User: The target is a bacterial carrier domain-containing protein, possibly just one domain of it, and the binder is a nanobody.

Target sequence: MRKLTIEHLNQIIHECMGEPNIVTEDGLDNTFPELGCDSLAILQVEARLTQDFGVPIQELMFQKMTPRLALAYVNDNAANNDYIHMGV

Starting nanobody: QVQLVESGGGLVQAGDSLRVSCAGSGFAFRFYEMGWFRQAPGKEREFVASIIAKSYIHYADSVRGRFTISRDNAESMMYLQMNSLKPEDTAVYYCAAGEVNGDDLPDPSNYDYWGQGTQVTVSS

Computed backbone of the complex, before any changes:
């Protein structure tokens, strides 16, 4: 079972835009653009989360998301989807 | 084709409880932001409660502590448990669905799909 964490989210963002530790505990309620993610990075992170967790995350949805919402949305749907395709 | 169908409305007395339900079809239910709105005669449609996934929930102040929103993603159902009902809760209750937005006080324009509504009447 996969679970998205702040550390994992930061690792994905770092791999996509080269900037470490964008998401902080104090910033959980700021949108990703407010935290400094540009639109290209957001698209790349969205694609990576969709691939890794098997949940549909639309570009517009992610640009309006906060880390708190993203963690809840991805983990609630990923945890409920232990039955998503094996080997992806 | 997206369909939202409410049920469970009725006539109850003040202080009673009532549960209304919404059945969703034609979309991947579990990935949508779902909400309850209500409209009393002569008034604008007002926000009641919203839910994203299982646990990202907001309530209008007028219902907080009395109403509980929930969803069963396996059955594509959303529920509104209404306790301690008051005459001012009398309205048509609407189920709504839209792309995830996450506002704590959603506007009806945030939702693209609507049910036909179910009447809840609370007599004193």

Where is the site?

Expert: It spans helices and loops in the target's C-terminal half. Numbering runs sequentially along each chain rather than by an antibody scheme. All structures and binding changes here are computed, not measured. Each variant mutates the nanobody and is compared with the baseline, the best design so far.

User: R30 in CDR1 grazes target N77 and N81. How does R30->Y change binding?

Expert: It erodes predicted binding, and no reliable pose emerges. Such light contacts don't explain the loss.

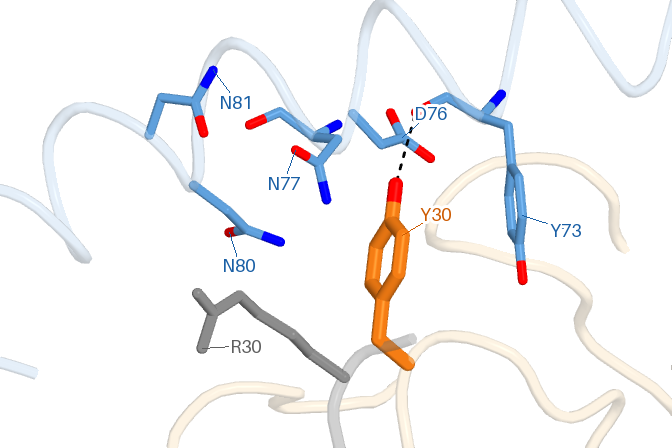
R30->Y near target N77 and N81, with the old side chain gray, the new one orange and target residues blue. In every panel, a dashed line is a polar contact in that particular model; the discussion ignores those that don't recur across predictions.

User: F31 packs against target P56, Y73 and N77, and Y56 in CDR2 against target L69. What would you anticipate from F31->L with Y56->N?

Expert: A predicted decline, with the pose uncertain. Two aromatic rings go at once, so either could be responsible.

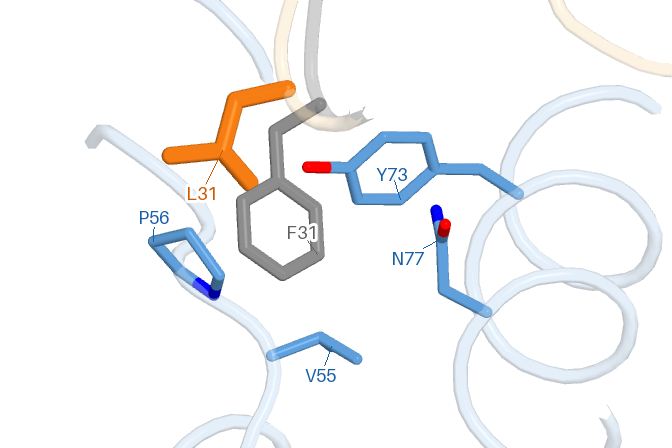
F31->L, laid onto the baseline pose, near target P56, Y73 and N77.

User: G102 in CDR3 brushes target L69. Does G102->S leave binding unchanged?

Expert: Yes, about unchanged in the model, so it isn't kept. Serine hydrogen-bonds to the target backbone at K64 and T66, while binder V100 trades target Y73 for M65. Gains and losses may cancel.

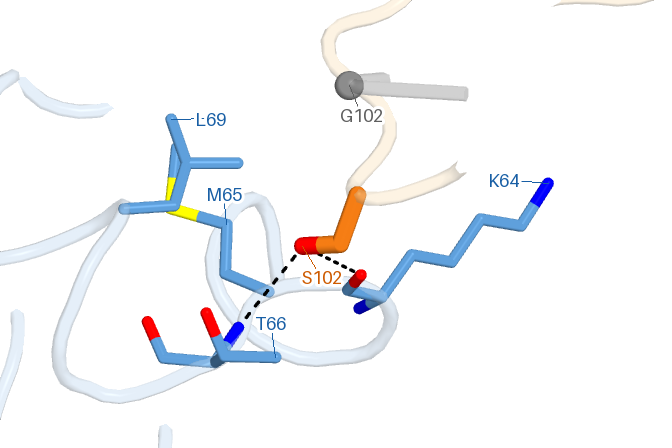
G102->S near target K64, M65, T66 and L69.

User: At those same positions, what do F31->I and G102->A do together?

Expert: They weaken predicted binding and leave the placement unclear. Isoleucine may fit poorly where the flat ring lay, but alanine could contribute too.

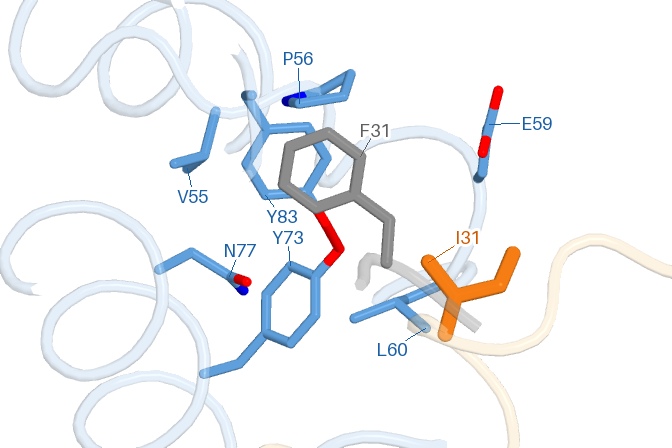
F31->I near target P56, Y73 and N77.

User: What would you expect from R30->Y, beside target N77 and N81, plus Y56->F, on target L69?

Expert: A computed decline, without a dependable pose. R30->Y is already unfavorable alone, so this says little about the hydroxyl of Y56.

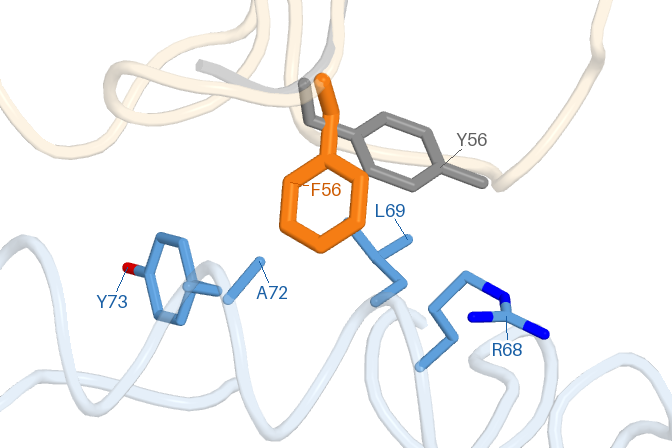
Y56->F, laid onto the baseline pose, near target R68, L69 and A72.

User: A53 rests on target D76, and E99 skims target Q58 and L60. Do A53->R and E99->L leave binding unchanged?

Expert: No, predicted binding goes down and the pose is unresolved. Arginine could pair with aspartate but may be too bulky here; the effect of losing glutamate can't be separated out.

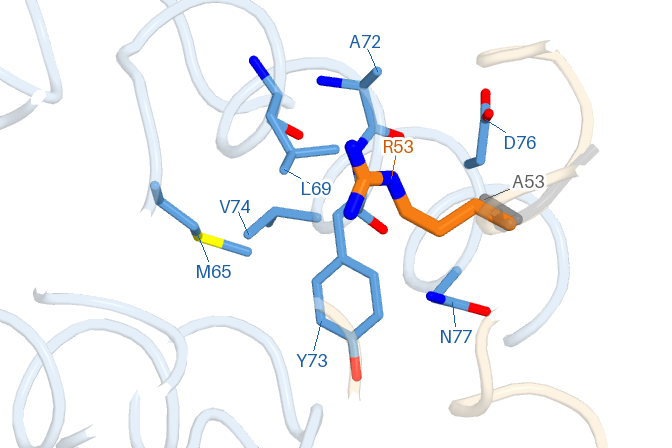
A53->R, laid onto the baseline pose, near target Y73, D76 and N77.

User: N101 lightly touches target K64 and L69. How does N101->P affect binding?

Expert: It boosts predicted binding and becomes the baseline. Proline packs against target M61 and Y73, while binder V100 leaves Y73. Binder D103 gains a backbone-to-backbone hydrogen bond with target K64 and bonds to T66, including its backbone. Proline probably both covers a hydrophobic patch and stiffens CDR3 in a useful shape.

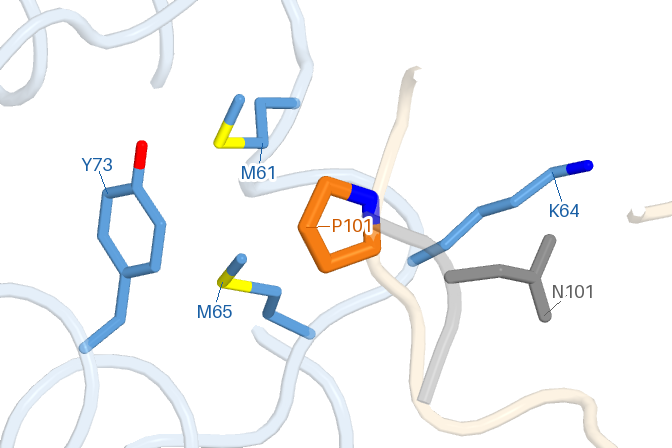
N101->P near target M61, K64, M65 and Y73.

User: F31 now lies against target P56 and N77. What would you anticipate from F31->I alone?

Expert: A large predicted decline, with no trustworthy pose. Hydrophobicity seems insufficient: a side chain branched near the backbone probably can't reproduce the ring's flat face.

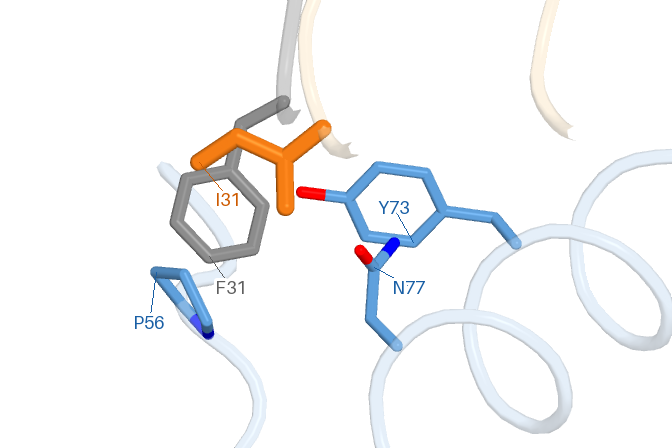
F31->I near target P56, Y73 and N77.

User: Y56 packs against target R68 and L69, and P101 against target M61 and Y73. Does binding hold steady with Y56->F and P101->K?

Expert: No, it falls sharply in the prediction, and the pose is in doubt. Flexible, charged lysine plausibly undoes proline's contribution, though the missing hydroxyl may also matter.

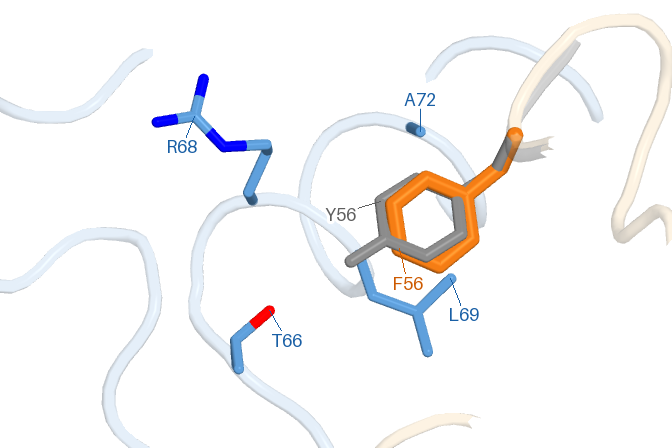
Y56->F, laid onto the baseline pose, near target R68, L69 and A72.

User: A53 still sits against target D76. What does A53->T do?

Expert: It erodes modelled binding. Threonine hydrogen-bonds to D76, and both it and binder I52 reach target Y73. However, binder K54 loses its backbone bond to D76, and binder D103 its backbone bond to target K64. The extra bulk may shift the nanobody, costing more than it adds.

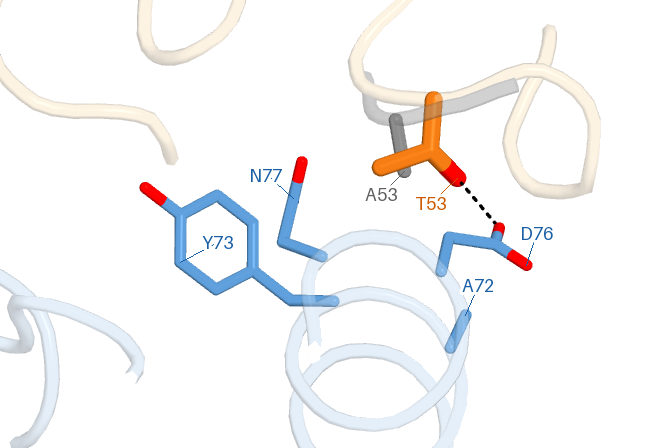
A53->T near target A72, Y73, D76 and N77.

User: What would you expect from Y56->Q, replacing the ring on target R68 and L69?

Expert: A steep predicted decline, with no settled placement. Slim, polar glutamine probably covers leucine and the arginine stem poorly.

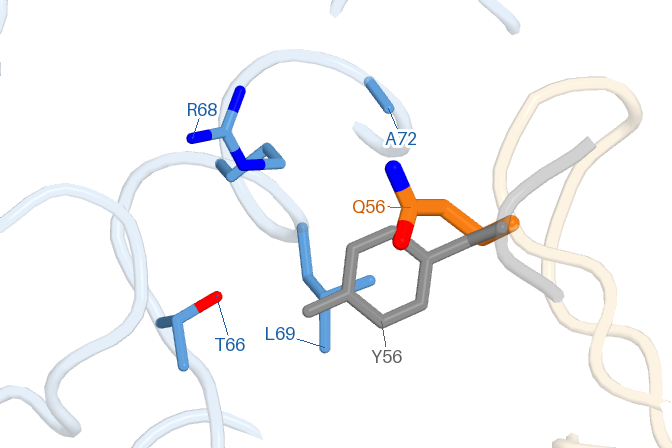
Y56->Q near target R68, L69 and A72.

User: F31 contacts target P56 and N77, while G102 grazes target K64 and L69. Do F31->Y and G102->S leave binding unchanged?

Expert: No, predicted binding goes up, and both join the baseline. Each keeps the same partners, so the contacts don't explain the gain. Serine was neutral before proline arrived, but neither mutation is isolated on this background.

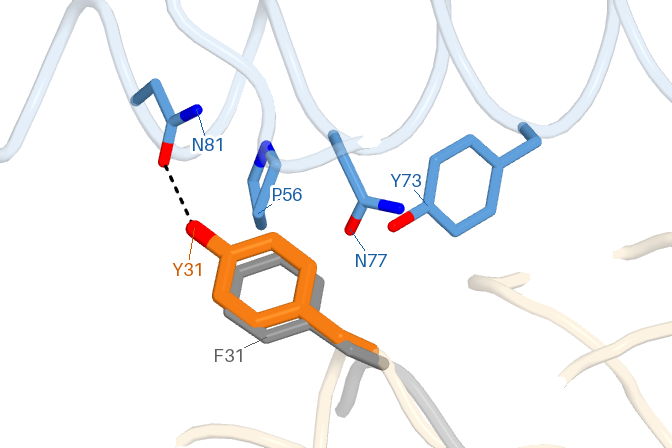
F31->Y near target P56, Y73, N77 and N81.

User: Y56 now covers target R68, L69 and A72. How does Y56->M change binding?

Expert: It greatly weakens computed binding, and no convincing pose remains. Methionine is hydrophobic but flexible, so this result and glutamine's suggest that tyrosine's broad, rigid shape matters.

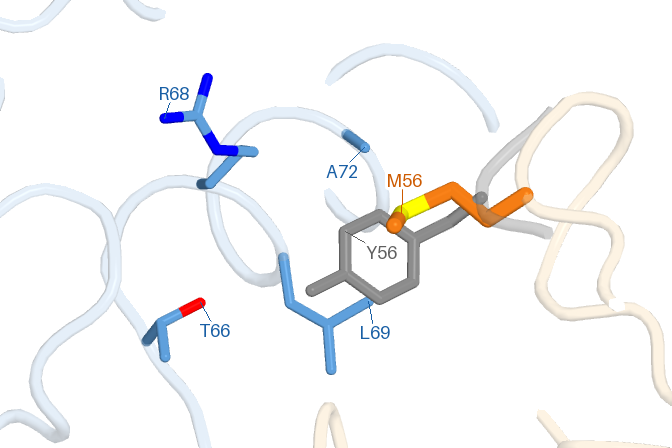
Y56->M near target R68, L69 and A72.

User: D103 hydrogen-bonds to target K64 and T66 and packs against M65, T66 and L69. What would you anticipate from D103->S?

Expert: Essentially no predicted change, so aspartate stays. Serine keeps the hydrogen bonds but loses target L69. Binder Y31 gains target Y73, and binder K54 stops packing against target D76. A small hydrogen-bonding group appears sufficient, even without the charge.

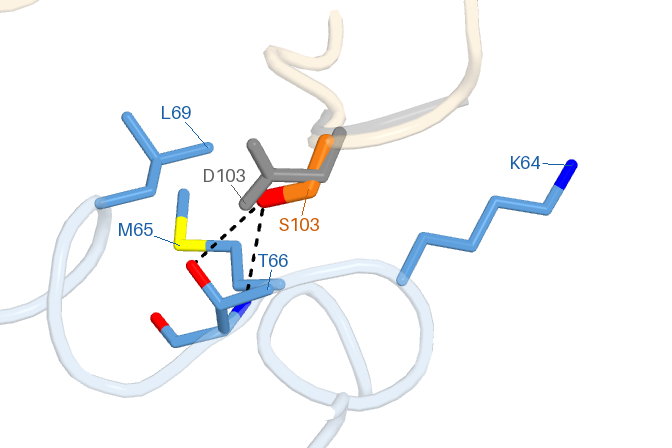
D103->S near target K64, M65, T66 and L69.

User: P101 rests on target M61, and D103 holds the target's K64 to T66 loop. Is binding unchanged by P101->G with D103->G?

Expert: No, it is predicted to drop steeply, with the pose undetermined. Glycines remove both side chains and probably loosen CDR3, though each one's share is unknown.

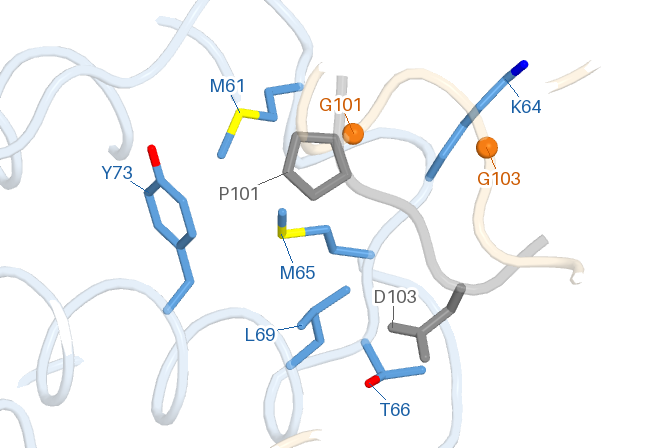
P101->G and D103->G, laid onto the baseline pose, near target M61, K64 and T66.

User: K54 packs against target D76 and bonds to it through its backbone; S55 also hydrogen-bonds to it. What do K54->R and S55->T do?

Expert: They boost predicted binding, and both are carried forward. Arginine keeps lysine's contacts and adds a salt bridge to D76. Threonine gives up serine's bond and just brushes target A72, while binder P101 regains target Y73. The salt bridge is a plausible cause, but the mutations come only as a pair.

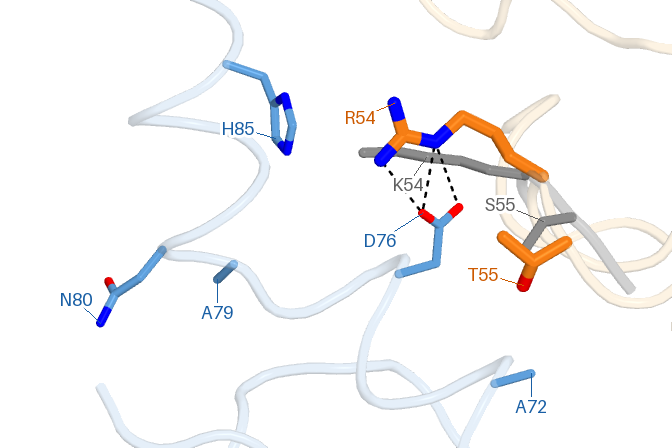
K54->R and S55->T near target A72, D76 and N80.

User: S102 makes only glancing contact with target K64 and L69. What would you expect from S102->I?

Expert: A large modelled decline. Isoleucine packs against K64, and binder R30 and V100 gain target N80 and M61, respectively. But binder D103 loses its bonds to the target backbone at K64 and T66, and its packing on M65. Bulk here probably pries the loops apart.

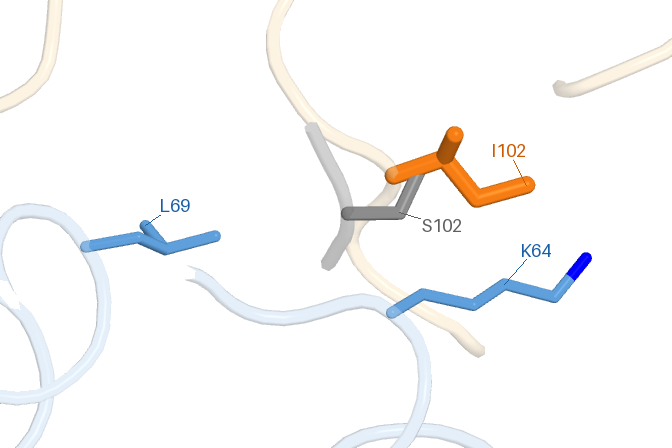
S102->I near target K64 and L69.

User: D103 bonds to target K64 and T66, while S109 has no lasting target contact. Do D103->V and S109->D leave binding unchanged?

Expert: No, predicted binding goes down. Valine keeps the K64 backbone bond but loses the T66 bonds and target L69, while binder R30 gains target N80. D109 makes no steady contact, so valine's nonpolar side chain is the likelier cause.

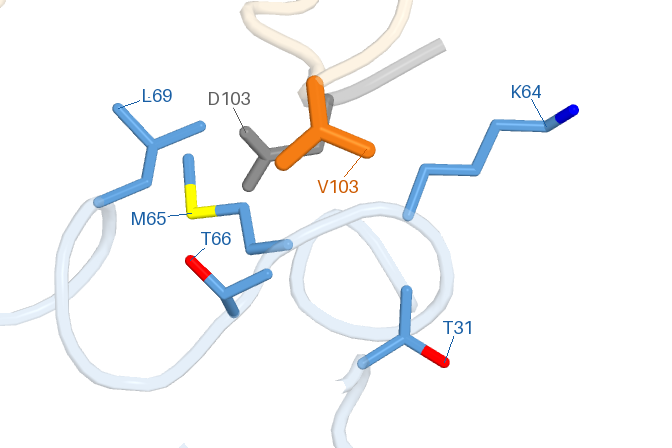
D103->V near target K64, M65, T66 and L69.

User: How does binding change when D103->V, at that same target loop, accompanies D112->E, at a position with no stable target contact?

Expert: It weakens in the prediction. Valine again loses the bonds to target T66, this time keeping L69 but losing M65, and E112 stays out of steady contact. The repeated loss, which serine avoids, points to those bonds, although valine is never tested alone.

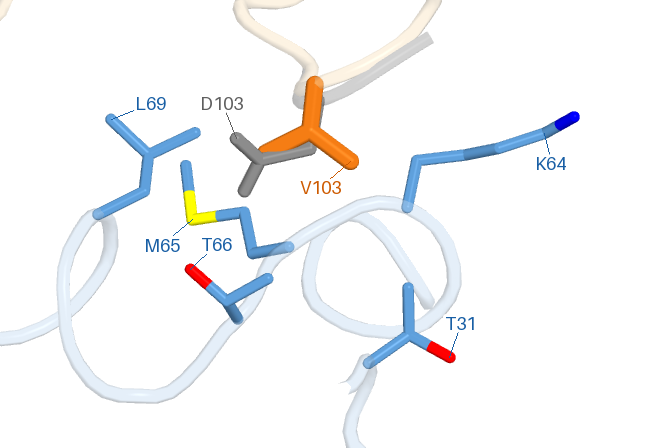
D103->V near target K64, M65, T66 and L69.

User: Which design is best overall?

Expert: The one carrying F31->Y, K54->R, S55->T, N101->P and G102->S. It is predicted to bind far better than the start, with a confidently modelled interface.

Final nanobody: QVQLVESGGGLVQAGDSLRVSCAGSGFAFRYYEMGWFRQAPGKEREFVASIIARTYIHYADSVRGRFTISRDNAESMMYLQMNSLKPEDTAVYYCAAGEVPSDDLPDPSNYDYWGQGTQVTVSS

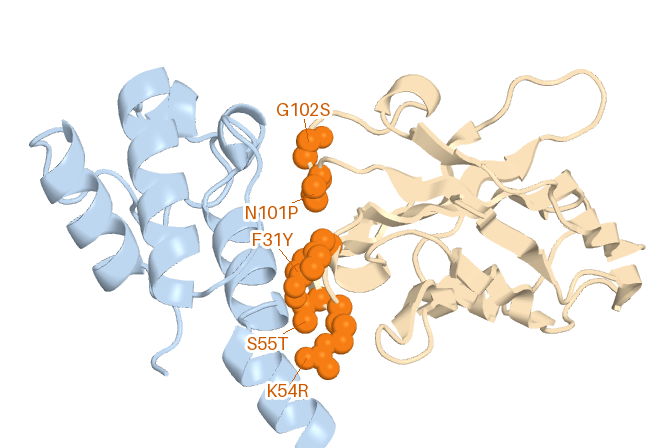
The final complex, with the target pale blue, the binder pale orange and side chains that differ from the start as orange spheres.

User: What does this target want from a binder?

Expert: The predictions favor aromatic rings at binder 31, against target P56, Y73 and N77, and at binder 56, where tyrosine covers target R68, L69 and A72. Around target D76, they favor small A53 and, together with T55, a salt-bridging R54.

In CDR3, they favor proline at 101 on target M61 and Y73, a small residue at 102, and aspartate or serine at 103 to hydrogen-bond with the target loop at K64 and T66. Binder I52 on target L69, R30 on target D82 and a salt bridge from D104 to target K64 complete the modelled interface.

They disfavor replacing either ring with a nonaromatic side chain, tyrosine at 30, added bulk at 53, a large residue at 102 and, less certainly, valine at 103 or a flexible residue in place of P101. New contacts seem a poor trade when they cost existing backbone hydrogen bonds.